The binder covers an exposed strand edge on the head-tail adaptor protein, together with a largely hydrophobic patch beside it and nearby loops bearing acidic residues. It is a 69-residue minibinder that pairs its first strand with that edge and lays its helix across the patch.

Target sequence: MMKPLYLDAGAFRDLLSMEQNDQIEDGYGGYVDDWSPVSQNWARIVPARADFSVRAEVNEANYTHIIDLRQPVAADVSMRFVAGGDTRHFTILAVYDPDETGRYLRCICRKEGESA

Starting binder: GYPYMYVRYGNREYVAELEPLPDDPDGYPNILIRDIKPRDGSDYREVDVRARSFEEAIDEVYRILREEQ

The two are predicted to dock like this:
């Protein structure tokens, strides 16, 4: 039914910190973000739209990157990825198993600004 | 069951139920977005929208959710 996906092991070459957001009350009736690390995972990172012959006219999710992890992994849409010394943040917009084989977890991400 | 895609839209999380269909005659994947509901499960809405990939399905899910706002 679905075609199996075979990703090159050498493409999982970026070590990303996966963080969850534990919002904390700020004492004024609001909340502030409190990101804490959950795990570090080797990841495959590719730009989402690398096809130079065709341009998408619609980008409703405004996503920029596909980030693949090998399972088991607990990545979820409430989390983000952070690259080490670059302070790069990738908001996770969608998560699914790309071929339903349980080998990979595909995260559709938006790269946020380049500095905190 | 059908594959699920978990999606974050705004401050809310959703789950989309997808159904892989036989490829169309041109060989492209054919995916039916069956429904979209909040992840906490209270309301659902049936949709009947096709996509050629999971990545395109994400854009369709976002469009549907935006139009509800």
């Amino acid at each position: 039914m679905m075609k199996p996906l075979y990703l090159d092991a050498g493409a999982f070459r970026d070590l990303l910190s996966m963080e969850q957001n534990d919002q904390i009350e700020d004492g004024y009736g609001g909340y502030v973000d409190d990101w804490s690390p959950v795990s570090q995972n080797w990841a495959r990172i590719v730009p989402a739209r690398a096809d130079f012959s065709v341009r998408a006219e619609v980008n409703e999710a405004n996503y920029t990157h596909i980030i693949d992890l090998r399972q088991p992994v607990a990545a979820d849409v409430s989390m983000r990825f952070v690259a080490g010394g670059d302070t790069r943040h990738f908001t996770i917009l969608a998560v699914y198993d790309p071929d339903e084989t349980g080998r990979y977890l595909r995260c559709i991400c938006r790269k946020e600004g380049e500095s905190a | 069951g059908y594959p699920y895609m978990y999606v974050r839209y705004g401050n809310r999380e959703y789950v989309a139920e997808l159904e892989p269909l036989p490829d169309d005659p041109d060989g492209y994947p054919n995916i039916l977005i069956r429904d979209i509901k909040p992840r906490d499960g209270s309301d659902y809405r049936e949709v009947d929208v096709r996509a050629r990939s999971f990545e395109e399905a994400i854009d369709e899910v976002y469009r549907i959710l935006r139009e509800e706002q």

All structures and binding effects here are computed estimates that still need testing by experiment. Each step makes one or more replacements in the incumbent, the best design so far, and is judged against it.

## Step 1: The pairing strand

Does Y6->I improve predicted binding, or is it a liability?

Result: It improves predicted binding and is carried forward. Binder position 6, on the first strand, keeps its backbone hydrogen bond to target V95, and isoleucine adds packing against target V77 and V95. A branched aliphatic side chain suits two valines, which may account for the gain in this particular design.

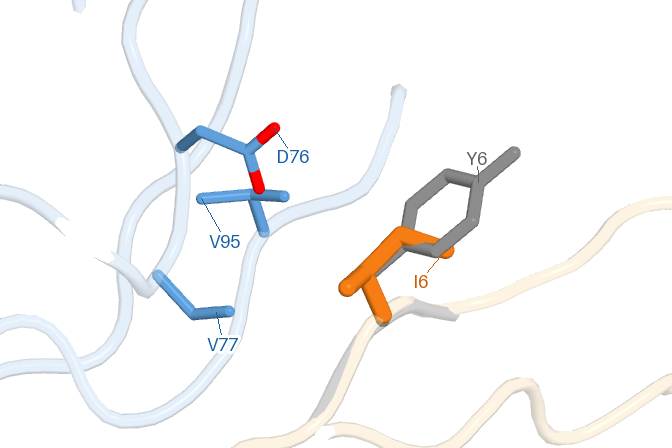
Y6->I beside target D76, V77 and V95, with the old side chain gray, the new one orange and target residues blue. Each close-up shows one of several predicted models, with close polar atoms joined by dashes; some don't hold up in repeat predictions, and the text doesn't count them.

## Step 2: Loop, strand and helix

Could P3->N, I6->W, F54->V and E55->W give the binder a tighter hold?

Result: No, the modelled hold is far looser, and the incumbent stays. Binder W6 loses the valine packing, while V54 keeps target Y96 but loses M2. Binder W55 trades a hydrogen bond to target Y96 and a salt bridge to R106 for contacts including D51, Y63 and I108. The losses may outweigh these and other gains, such as binder N3 reaching target M2, but no single replacement can be blamed.

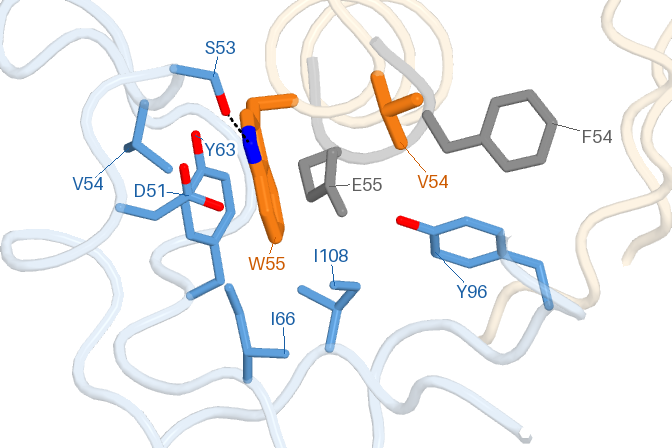
E55->W and F54->V near target D51, Y63, I66, Y96 and I108.

## Step 3: Charged side chains

Would R39->Y, E55->Q, E56->R and R66->N tighten or loosen the grip?

Result: Loosen it greatly, by prediction, so none is kept. In the incumbent, loop residue R39 and helix residues E55 and R66 form salt bridges with target D76, R106 and E60 respectively, while binder E56 has no stable partner. The variant cannot be placed reliably, so lost charge pairing is only a plausible cause.

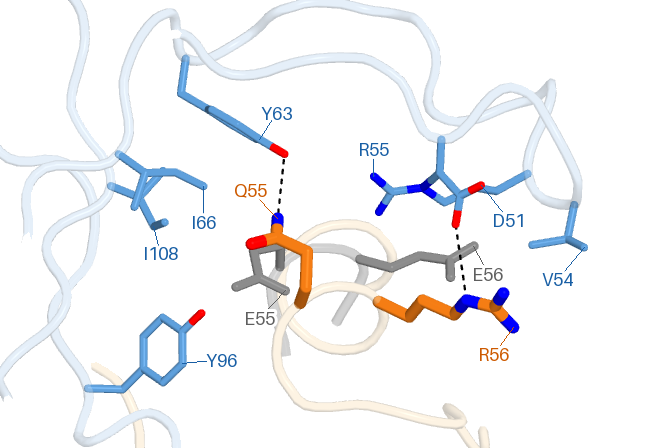
E55->Q and E56->R near target D51, R55, Y63 and Y96.

## Step 4: First and third strands

Rank Y9->F with P29->L against the incumbent: which is expected to bind more strongly?

Result: The incumbent, by a wide computed margin, and it stays. Neither binder Y9 nor P29 touches the target consistently, and the variant has no dependable bound arrangement. The contacts do not explain the drop.

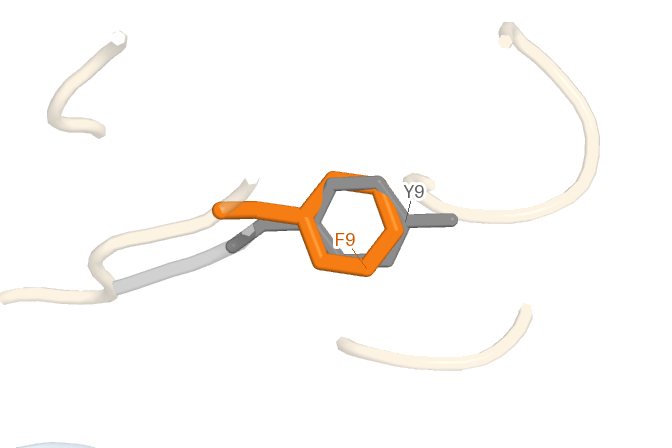
Y9->F, with the variant overlaid on the incumbent's pose and no target residue near enough to draw.

## Step 5: A loop and the helix

Is G10->R with I58->F an upgrade over the incumbent?

Result: Yes, it's a predicted upgrade, and both are carried forward. On the binder helix, I58 lies against target A94, Y96 and I108. Phenylalanine gives up Y96 but keeps the others and reaches A61, Y63 and L93. Binder R10, in a loop, finds no lasting partner. The larger ring probably fills the hydrophobic patch better, although it is not tested alone.

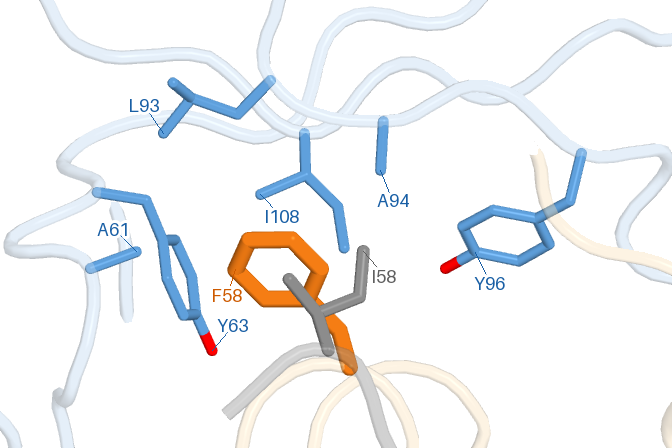
I58->F among target A61, Y63, L93, A94, Y96 and I108.

## Step 6: A hydroxyl group

Does Y9->F alone improve predicted binding, or is it a liability?

Result: Neither; it's neutral in the model, and the incumbent stays. Binder F9 grazes target E60, and binder R10 gains a salt bridge to the same residue, without a clear benefit. The tyrosine hydroxyl seems dispensable in this design.

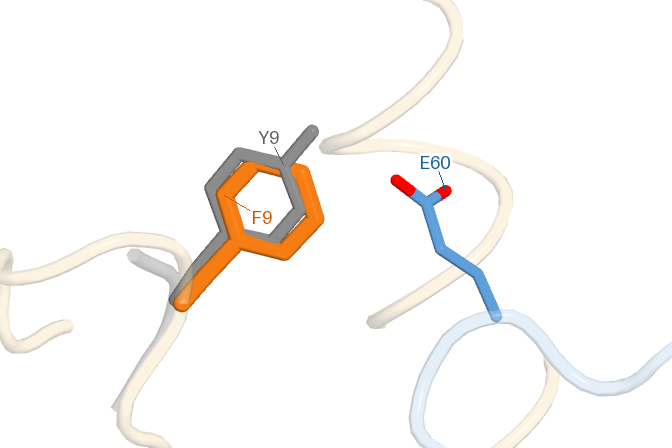
Y9->F beside target E60.

## Step 7: Two helix rings

Could F54->Y and F58->G give the binder a tighter hold?

Result: No, the predicted hold is much looser, and both are dropped. In the incumbent, F54 rests on target M2 and Y96, and F58 covers the patch around target A94. The variant's placement is uncertain. Glycine removes a whole ring and tends to destabilize helices, a likely cause, though the hydroxyl added at binder position 54 could also matter.

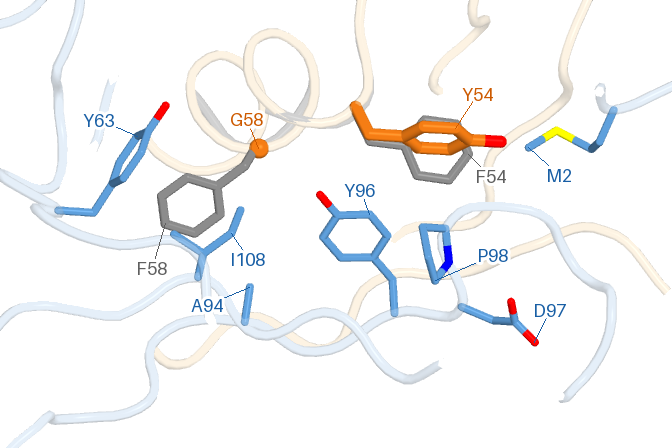
F54->Y and F58->G overlaid on the incumbent's pose, near target M2, Y63, A94, Y96 and I108.

## Step 8: Tyrosine on the first strand

Would I6->Y tighten or loosen the grip?

Result: Neither, likely; predicted binding is about the same, and I6 stays. Tyrosine loses the packing on target V77 and V95 but retains the backbone hydrogen bond. Since this reverses step 1 at no clear cost, isoleucine's advantage seems to depend on the rest of the binder.

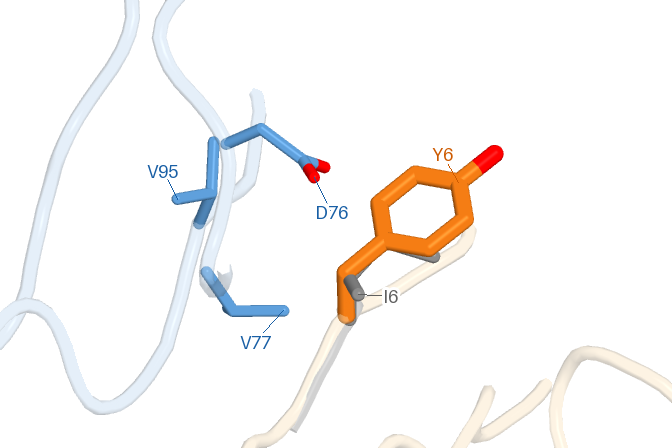
I6->Y beside target D76, V77 and V95.

## Step 9: Near the N-terminus

Rank P3->L against the incumbent: which is expected to bind more strongly?

Result: Neither; they look equivalent in the model, so P3 stays. In this binder loop, proline touches target E100, and leucine also reaches M2 and Y96. However, binder F54 loses target M2, and binder E55 swaps its polar links to target Y96 and R106 for packing on I66. Gains and losses may cancel.

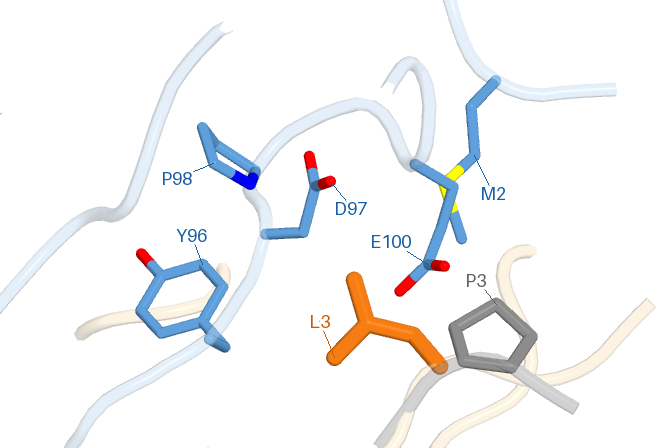
P3->L near target M2, Y96 and E100.

## Step 10: Strands and helix together

Is the combination of I6->Y, L32->I, D59->E and Y62->I an upgrade?

Result: No, it's a predicted sideways move and is not kept. Binder Y6 again loses the valine packing, and position 32 on the third strand still has no regular target contact. On the helix, E59 only brushes the target, while I62 keeps target E60 and A61 and adds V58. Elsewhere, binder Y9 and R10 engage target E60 as binder E55 loses its polar links, perhaps an even trade.

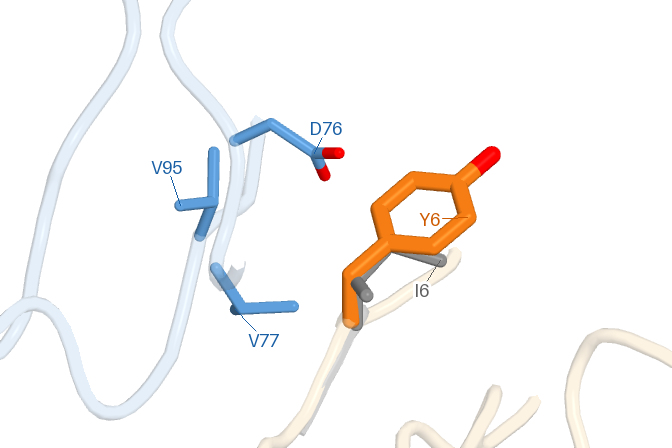
I6->Y with target D76, V77 and V95.

## Step 11: Two methionines

Does I6->M with D59->M improve predicted binding, or is it a liability?

Result: Neither; the computed effect is neutral, and the incumbent stays. Binder M6 keeps target V77 and the backbone bond but no longer packs against V95. On the helix, M59 settles against target A56, replacing aspartate's glancing contacts. The flexible side chains appear to redistribute packing without improving it.

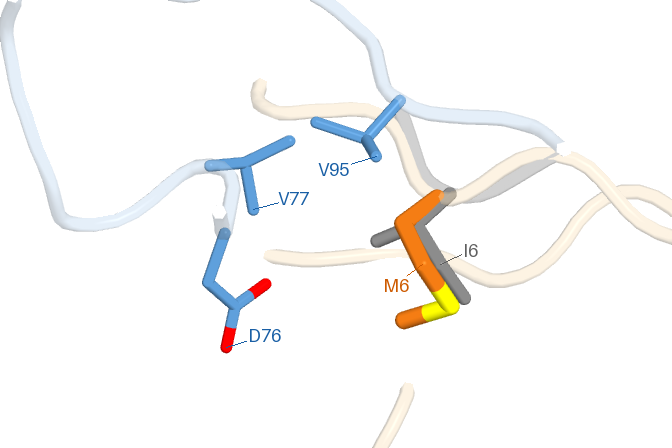
I6->M beside target D76, V77 and V95.

## Step 12: An acid on the first strand

Could M5->E give the binder a tighter hold?

Result: No, a far looser hold is predicted, and M5 stays. This binder methionine lies against target A94 and Y96, next to the paired backbones. With glutamate, no trustworthy complex emerges. A likely reason is the cost of stripping water from a charge to put it on a largely nonpolar surface.

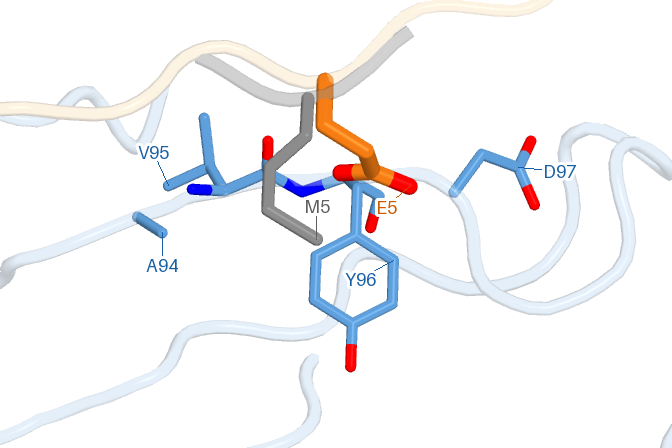
M5->E overlaid on the incumbent's pose, near target A94, V95, Y96 and D97.

## Step 13: An arginine and a ring

Would R39->A and F58->N tighten or loosen the grip?

Result: Loosen it sharply, in the model, so both are dropped. Alanine cannot form binder R39's salt bridge with target D76, and small, polar asparagine is a poor match for the patch under binder F58. The variant cannot be positioned with confidence. As in step 7, the ring looks important, but a second replacement clouds the attribution.

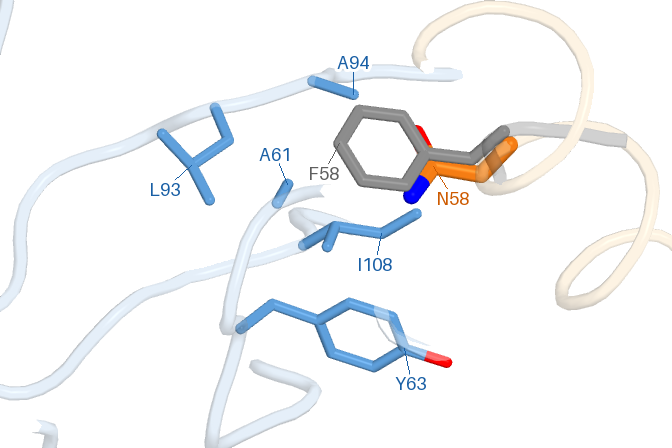
F58->N overlaid on the incumbent's pose, among target A61, Y63, L93, A94 and I108.

## Step 14: Two helix acids

Rank E55->F with D59->Y against the incumbent: which is expected to bind more strongly?

Result: The incumbent is predicted to bind more strongly, and it stays. Binder F55 meets target Y63, I66 and I108 but forfeits the polar links to Y96 and R106. Binder Y59 also leans on target Y63, while binder F58 loses that contact and I6 loses its packing on target V95. The new rings may compete with F58 for the same surface.

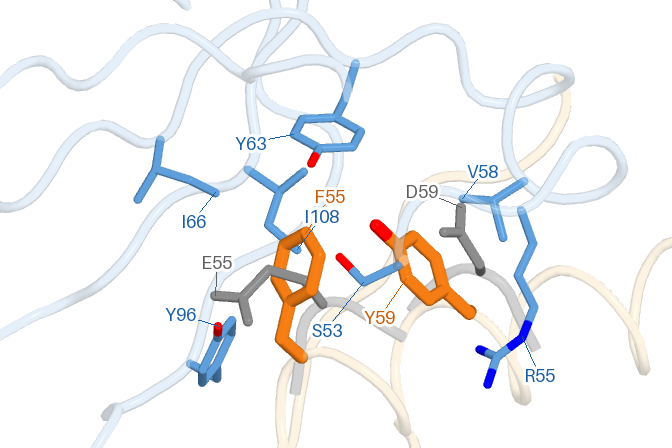
E55->F and D59->Y near target Y63, I66, Y96 and I108.

## Step 15: An isomer

Is I6->L an upgrade over the incumbent?

Result: No, it's computed to be a sideways move, and I6 stays. Leucine keeps target V77 and the backbone bond to V95 but loses side-chain packing on V95. That packing again appears optional.

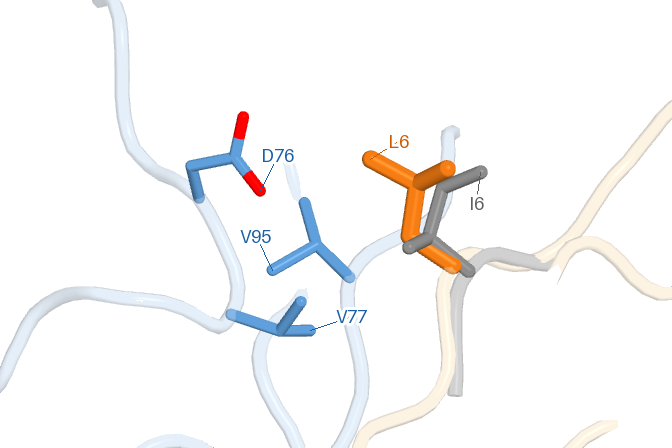
I6->L beside target D76, V77 and V95.

## Step 16: Across the fold

Do I6->R, E13->F, P29->L and D59->F improve predicted binding, or are they a liability?

Result: They improve predicted binding and are all kept. Binder R6 retains the backbone bond and forms a salt bridge with target D76, while binder R39 loses its own. On the second strand, F13 removes a negative charge near D76 and lies against target V77 and S78. Binder L29 reaches target M1, and F59 replaces light contacts with packing on target A56, A61 and Y63. Better charge matching and broader packing may both contribute, but no replacement is isolated.

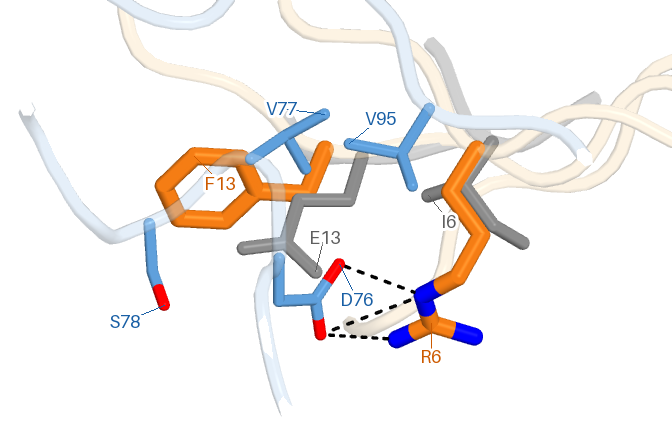
I6->R and E13->F near target D76, V77, S78 and V95.

## The overall best design

The step 16 design is the best, with far better predicted binding than the start and a confidently modelled interface. It carries Y6->R, G10->R, E13->F, P29->L, I58->F and D59->F.

Final binder: GYPYMRVRYRNRFYVAELEPLPDDPDGYLNILIRDIKPRDGSDYREVDVRARSFEEAFFEVYRILREEQ

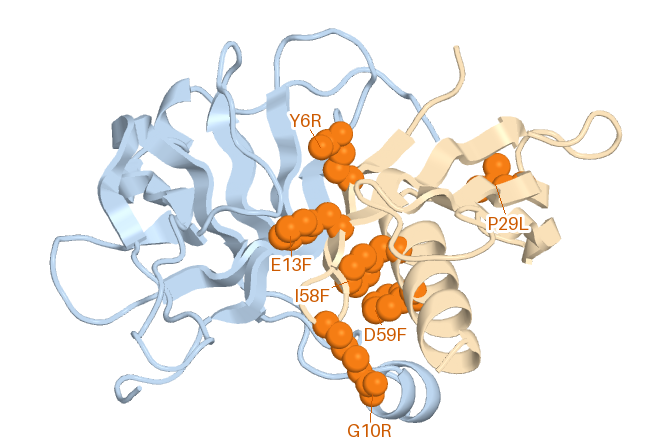
The final complex, with the target pale blue, the binder pale orange and side chains that differ from the start as orange spheres.

## What this target wants

The predictions favor a binder strand whose positions 6 and 8 pair with the backbone of target V95 and L93, with a nonpolar residue at binder position 5 against target Y96. Position 6 tolerates varied side chains. On the helix, they favor hydrophobic rings: F54 on target M2 and Y96, F58 on A61, L93, A94 and I108, and, in the best combination, F59 on A56, A61 and Y63.

Around this core, the favored design answers target D76 and E60 with binder R6 and R10 and has no acid at position 13. Context matters, since P29->L appears in both a large loss and a gain.

The predictions argue most directly against glutamate at binder position 5. On the less certain evidence of combined replacements, they also disfavor removing several salt bridges at once, placing a bulky ring at position 55, and putting a small or polar residue at position 58.